Side-chain replacements in a minibinder against the succinate–CoA ligase alpha subunit

The target, ADP-forming succinate–CoA ligase subunit alpha, had this sequence: MMLIDENTRVVVQNITGTQGQFHTKSMLDYGTKIVAGATPGKGGQSVHDIPVYDTVAEAKAETGVTASIIFVPAPFAKDAVLESVDSELNPIVVITEHVPVHDSIMFIQLALSRDISIIGPNTPGMMVPEKCKLGIMPSHIFKGGPVGVASRSGTLTYEIVTDLTRNNLGQSTVVGLGGDPVVGFNFIDALKKYEKEKETKAVVLIGEIGGNAEELASEFIREYVDKPVVAYVAGKTAPKGKRMGHAGAVISGKTGTVESKVEAFKKAKVPVADTPDDIAKLLKEIL

The starting binder, 65 residues long, had this sequence: DEEEKLEELIKKLKEVIKEKGEELTEWEVAAITVDFKNGYKDEFFSYLREMLPEEIEEIIKEVFG

In silico complex, binder last:
Amino acid sequence: MMLIDENTRVVVQNITGTQGQFHTKSMLDYGTKIVAGATPGKGGQSVHDIPVYDTVAEAKAETGVTASIIFVPAPFAKDAVLESVDSELNPIVVITEHVPVHDSIMFIQLALSRDISIIGPNTPGMMVPEKCKLGIMPSHIFKGGPVGVASRSGTLTYEIVTDLTRNNLGQSTVVGLGGDPVVGFNFIDALKKYEKEKETKAVVLIGEIGGNAEELASEFIREYVDKPVVAYVAGKTAPKGKRMGHAGAVISGKTGTVESKVEAFKKAKVPVADTPDDIAKLLKEIL
Amino acid sequence: DEEEKLEELIKKLKEVIKEKGEELTEWEVAAITVDFKNGYKDEFFSYLREMLPEEIEEIIKEVFG
Repeated sequence: MMLIDENTRVVVQNITGTQGQFHTKSMLDYGTKIVAGATPGKGGQSVHDIPVYDTVAEAKAETGVTASIIFVPAPFAKDAVLESVDSELNPIVVITEHVPVHDSIMFIQLALSRDISIIGPNTPGMMVPEKCKLGIMPSHIFKGGPVGVASRSGTLTYEIVTDLTRNNLGQSTVVGLGGDPVVGFNFIDALKKYEKEKETKAVVLIGEIGGNAEELASEFIREYVDKPVVAYVAGKTAPKGKRMGHAGAVISGKTGTVESKVEAFKKAKVPVADTPDDIAKLLKEIL
Repeated sequence: DEEEKLEELIKKLKEVIKEKGEELTEWEVAAITVDFKNGYKDEFFSYLREMLPEEIEEIIKEVFG
């Protein structure tokens, strides 16, 4: 039911790189069971006392890893993902930015055919507060509780979570979906998980300009979601035809606008907060 | 002020990370920003000293010095 928990055993692919070392330390300090690294040609080394293997298959055989987080540079990210899919790791979190879209389409389709969840690419990963951090989110802003969060946004996600925590609205899971045009785990995937999770009593969707993910999620909510959902859409000041932030935040005509997404949520009877601070107020009325 | 110094710090971190064949993601920039704004500077610098032991003191001197 949950993608990760306190028993999830993690391999870090490219643990030996600068970001791999930094975020491995951060995840270990949070209590995540990072039990292996995998970096071709560096087997036998150690990072933060974590054994490094040449391959994911070797890491799995020696340590029993079940999930992966990938810091491999963009040109090589596909091979790293395919390695973890072949070893049947689930979930696979792809932090890497600028992965070629064709590569993403290919490895996401393969993972889906094997019932494996790809989080990302270009994601902050995910957090189950007080149990497991599989990602690069700042550890100090989270508190365990009943609110499931799924977000396309960057800094705004963290500002909203900080405010939720300050209002004693702890989180059951926080998932960054990723900023790329093609991602392996979308709002609908998150909603399906949150609808079934006993720990989740309400859902916050943090949308952004560009694409049609929020509009599709709204249709799904109308038909299949019983739990309360509150939304916020980032990017209210974005000029038309201009890219804002990451690659997926492009407005084209009336598609991808804040207005389009807010209208879709309203049709699904999903309250849309006017400001980040209003999310906590809306949730308190529901919970 | 501190916001200008944070921006300069991020710029220098991007340069060092790129020289190592990696890229600082926008999500990492967001996490750094939140840590600085929420008063976790000392913890963040502790991690940087472990990660970039040869580079970090020069960066700190150039930005904050």

The target site included a helical patch bearing Thr18, Gln19, Phe22 and His23, loops around Glu97, Asn122 and His140, and a helical stretch from Gly154 to Arg166. The binder met it mainly with its second helix, the preceding loop and its third helix. All structures and changes in binding were computed, and none was measured experimentally. Each trial was compared with the best design so far, the incumbent.

(1) Tyr40Lys replaced a binder loop residue that rested against the target's His140. Predicted binding was essentially unchanged, and the starting design remained the incumbent. Lysine also lay against His140, suggesting that this contact did not require an aromatic ring.

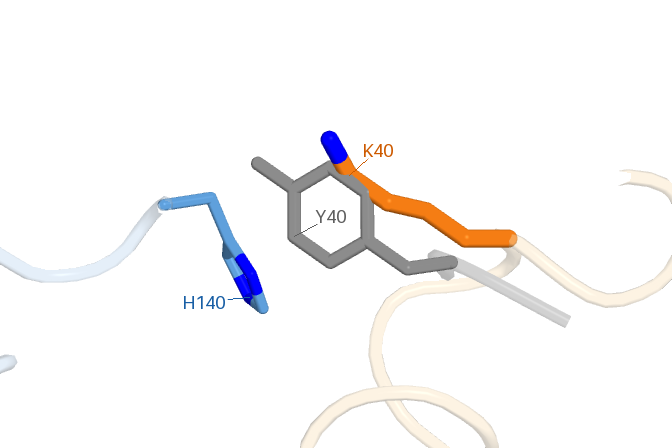
Tyr40Lys is shown beside target His140, with the old side chain gray, the new one orange and the target blue. In every panel, a dashed line is a polar contact in that particular model; the text follows the consensus of the predictions, so the two can differ.

(2) Tyr47Phe removed the hydroxyl from a third-helix residue that touched target Phe22, Lys25, Ser26 and Asp29, hydrogen-bonding to the last. The variant was predicted to bind better and became the incumbent. Phenylalanine kept only the Phe22 contact, while binder Glu43 gained packing against target His140. Aromatic packing apparently mattered more here than the hydrogen bond.

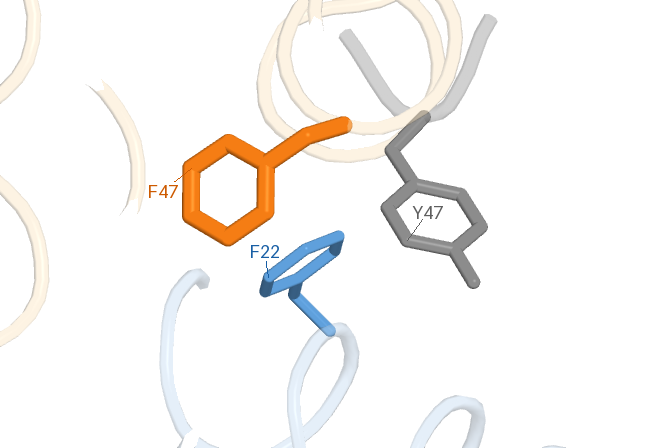
Tyr47Phe is shown with target Phe22, the old binder superimposed on the new pose.

(3) Glu3Lys reversed a charge in the binder's first helix, at a position without lasting target contact. It was predicted to be tolerated but was not retained. Lysine likewise made no steady contact, which probably explained the neutral result.

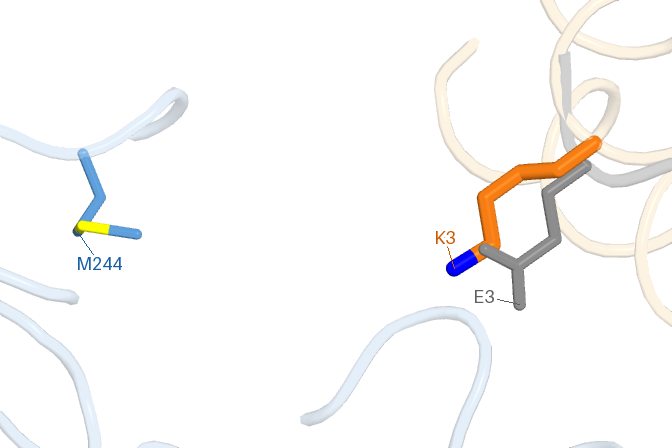
Glu3Lys is shown with target Met244.

(4) Ala30Val enlarged a second-helix residue lying against target Thr155 and Tyr158. Weaker binding was predicted, so alanine stayed. Valine touched only Tyr158, and the losses elsewhere included a hydrogen bond from binder Asn38 to target Arg166. A branched side chain may have fitted poorly between the two helices.

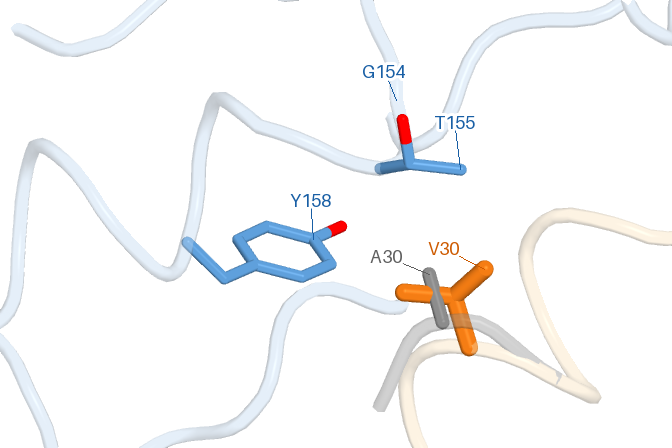
Ala30Val is shown with target Gly154, Thr155 and Tyr158.

(5) Glu26Lys and Ala31Gly were combined in the second helix. Binder Glu26 touched target His246 and made a backbone hydrogen bond to the like-charged target Glu97; binder Ala31 met target Pro138 and Tyr158. The pair was predicted to be severely damaging and was discarded. Lysine preserved the backbone bond, but glycine only grazed alanine's partners. Lost packing or glycine's flexibility may have outweighed a new salt bridge between binder Lys37 and target Glu159, although this trial could not separate the replacements.

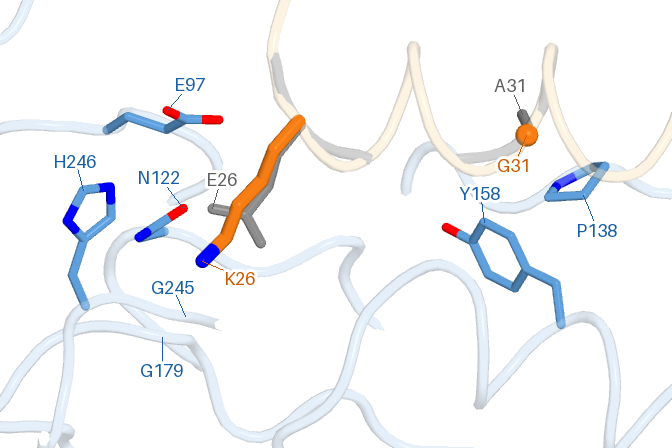
Glu26Lys and Ala31Gly are shown with target residues including Glu97, Pro138, Tyr158 and His246.

(6) Lys14Ile put a hydrophobic side chain at a first-helix position with no stable target contact. This design was predicted to bind worse and was dropped. Isoleucine did not engage the target either, yet binder Glu43 and Glu50 lost their packing against target His140 and Phe22, respectively. Contacts at the replaced position offered no explanation.

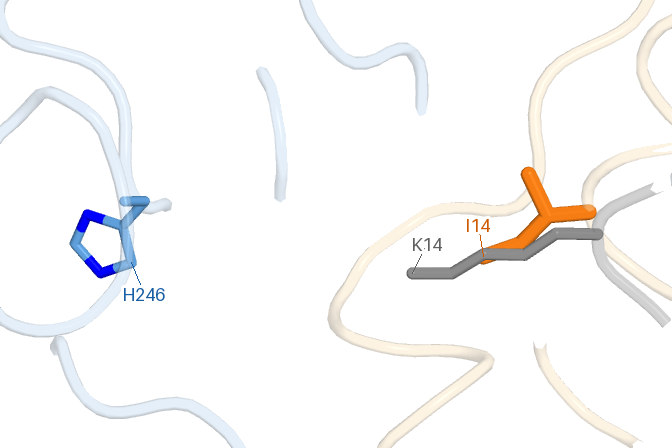
Lys14Ile is shown with target His246.

(7) Glu26Asp shortened the binder residue beside target Glu97 and His246, while Lys37Ser changed a second-helix residue lacking steady target contact. The variant was predicted to bind more weakly, and the incumbent stood. Aspartate lost the backbone hydrogen bond and the His246 contact but remained near Glu97; serine found no partner. Continued repulsion with less compensation was a plausible cause, though neither replacement was tested alone.

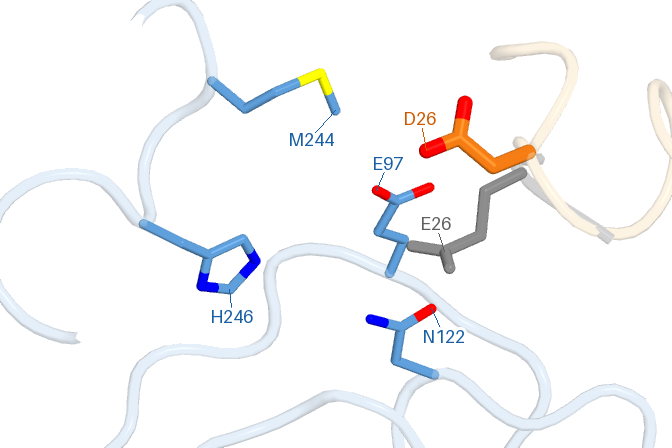
Glu26Asp is shown with target Glu97, Asn122, Met244 and His246.

(8) Glu26Lys, at the position beside target Glu97 and His246, was paired with Ile32Leu, at a second-helix position without persistent target contact. The combination was predicted to be advantageous, and both were carried forward. Lysine kept the backbone bond to Glu97, leucine stayed off the interface, and binder Val34 gained contact with target Thr155. Relief of charge repulsion may have helped, but a contribution from leucine could not be excluded. The result also made Ala31Gly the likelier cause of the loss in trial 5.

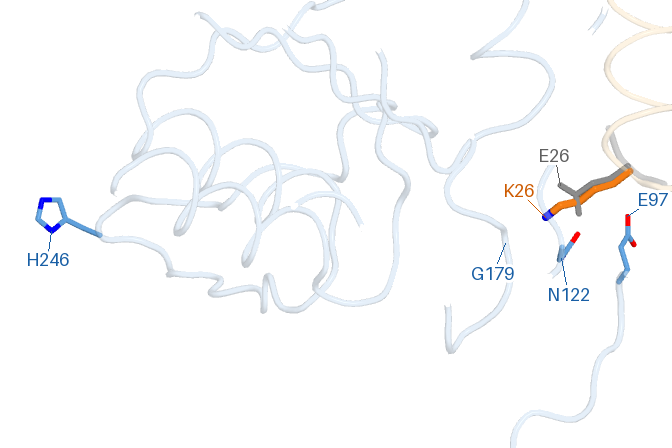
Glu26Lys is shown with target Glu97, Asn122, Gly179 and His246.

(9) Glu22Val altered a binder loop residue that lay against target Gly17 and Thr18 and hydrogen-bonded to the backbone of Thr18 and Gln19. Far weaker binding was predicted, and glutamate was kept. Valine merely brushed Thr18, and binder Glu23 lost its hydrogen bond to target His98. Unable to accept side-chain hydrogen bonds, valine probably left the loop poorly anchored.

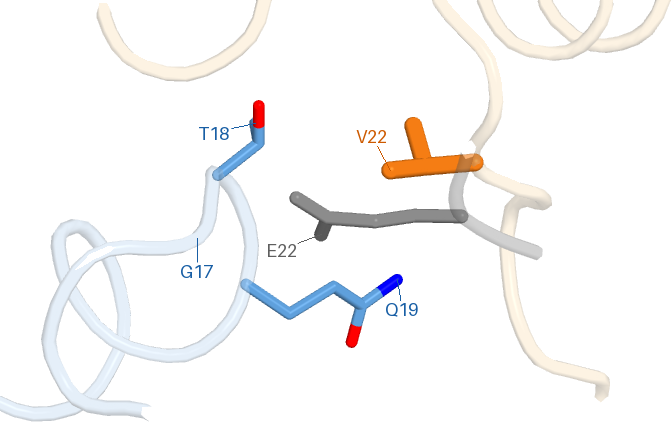
Glu22Val is shown with target Gly17, Thr18 and Gln19.

(10) Glu28Leu replaced a second-helix residue that both packed against and hydrogen-bonded to target Gln19 and His23. The design was predicted to bind far worse and was set aside. The binder adopted a different pose, with leucine scarcely reaching target Ile105, suggesting that the polar contacts had helped to orient it.

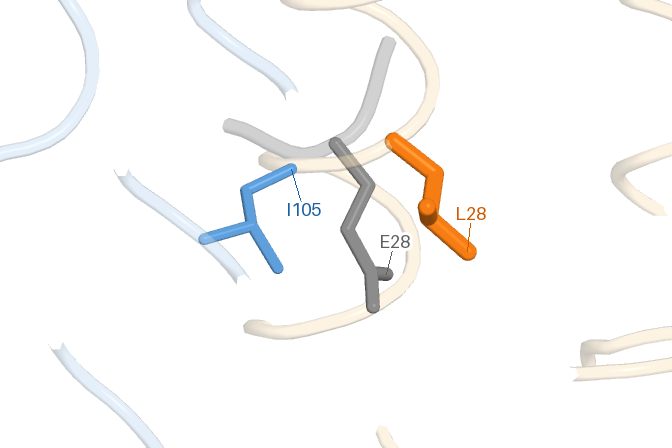
Glu28Leu is shown with target Ile105, the old binder superimposed on the new pose.

(11) Val34Phe introduced an aromatic ring where the second helix touched target Thr155 and Tyr158. Predicted to bind more tightly, this variant became the incumbent. Phenylalanine kept both partners and reached target Ile141, Glu159 and Thr162, although binder Ala31 lost contact with Tyr158. The ring appeared to fill space that valine had left open.

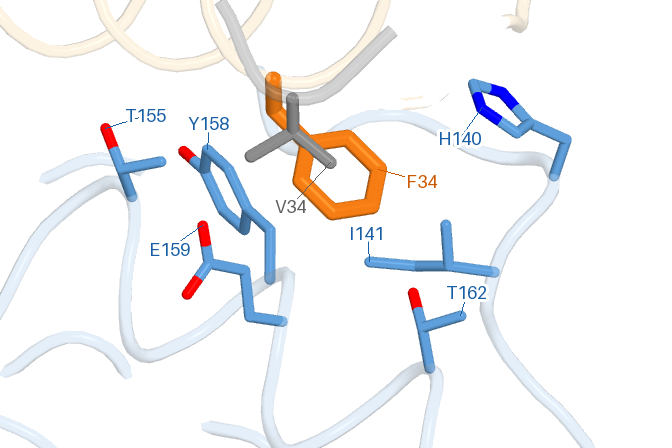
Val34Phe is shown with target His140, Ile141, Thr155, Tyr158, Glu159 and Thr162.

(12) Phe34Met exchanged that ring for a flexible chain, and Glu43Asp shortened a third-helix residue resting on target His140. Together they were predicted to be highly damaging, and neither was adopted. Methionine touched target Pro138, Ile141 and Tyr158 but lost Thr155, Glu159 and Thr162, whereas aspartate still met His140. Reduced coverage of the target helix was a likely cause, although the two effects were not separated.

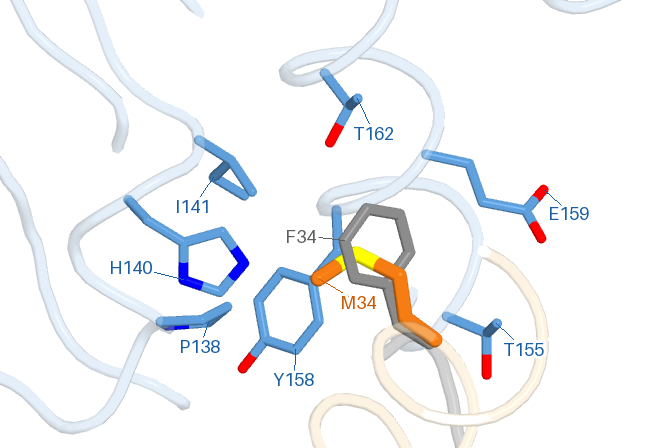
Phe34Met is shown with target residues including Pro138, Ile141, Thr155 and Tyr158.

(13) Asp35Asn neutralized a second-helix residue hydrogen-bonded to target His140. The replacement was predicted to be tolerated, leaving the incumbent in place. Asparagine maintained the bond, though binder Phe34 lost contact with target Thr162. The negative charge therefore seemed dispensable.

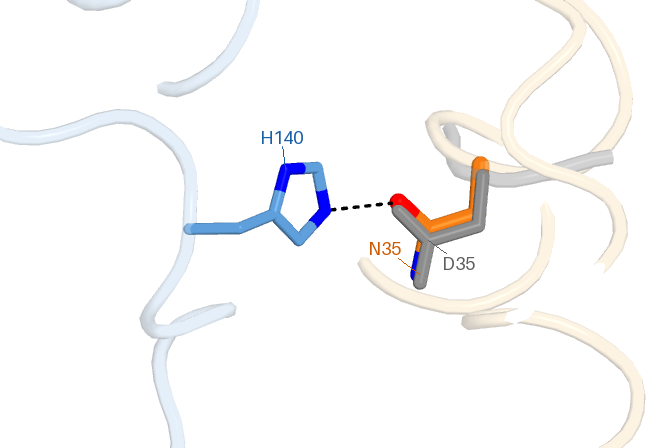
Asp35Asn is shown with target His140.

(14) Glu22Gln substituted an amide for the binder carboxylate bonded to the backbone of target Thr18 and Gln19. Binding was predicted to be worse, and the replacement was rejected. Glutamine touched target Gly17 and Gln19 but hydrogen-bonded only to Thr18. Alongside the larger loss with valine, this suggested that a carboxylate, with both oxygens able to accept hydrogen bonds, best suited this stretch of backbone.

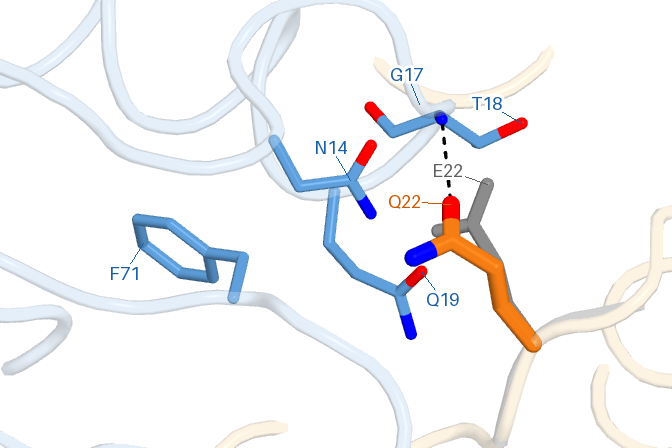
Glu22Gln is shown with target residues including Gly17, Thr18 and Gln19.

(15) Glu28Arg reversed the charge of the binder residue hydrogen-bonded to target Gln19 and His23. The variant was predicted to bind far more weakly and was not kept. Arginine made only glancing contact with target Phe22, His23 and Ile136, and binder Glu23 lost its backbone bond to Gln19. As with leucine, the loss of glutamate's hydrogen bonds was probably responsible.

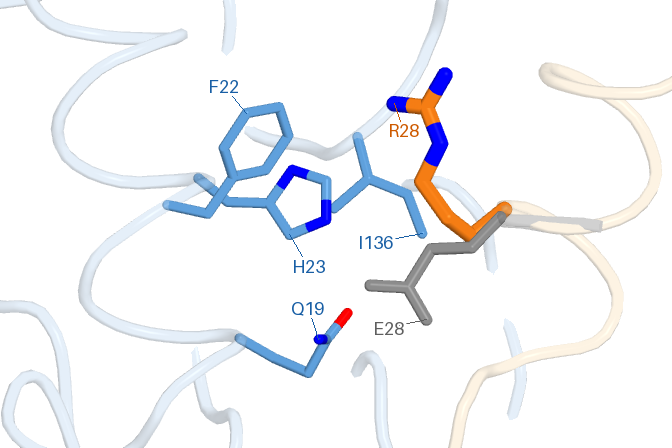
Glu28Arg is shown with target Gln19, Phe22, His23 and Ile136.

The best design overall came from trial 11 and carried Glu26Lys, Ile32Leu, Val34Phe and Tyr47Phe. It was predicted to bind far better than the starting binder, and its interface was modelled with confidence.

Its sequence was: DEEEKLEELIKKLKEVIKEKGEELTKWEVAALTFDFKNGYKDEFFSFLREMLPEEIEEIIKEVFG

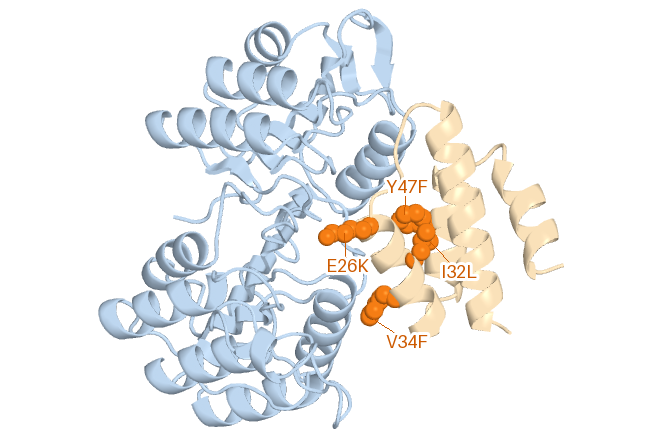
The final complex is shown with the target pale blue, the binder pale orange and the side chains that differ from the start as orange spheres.

The predictions favored glutamates at binder positions 22 and 28, the first bonding to the target backbone at Thr18 and Gln19, the second to target Gln19 and His23. They favored phenylalanine at binder position 34, against the target helix bearing Tyr158, and at 47, against target Phe22. Alanine was preferred at binder position 30 and, on evidence from paired replacements only, alanine at 31 and lysine at 26, near target Glu97. Binder Trp27 packed extensively and hydrogen-bonded to target Asn122, but was never varied. Binder positions 35 and 40 each tolerated an alternative that preserved contact with target His140. The predictions argued against replacing either anchoring glutamate, placing valine at 30 or isoleucine at 14 and, less certainly, using an acidic residue at 26, glycine at 31 or methionine at 34.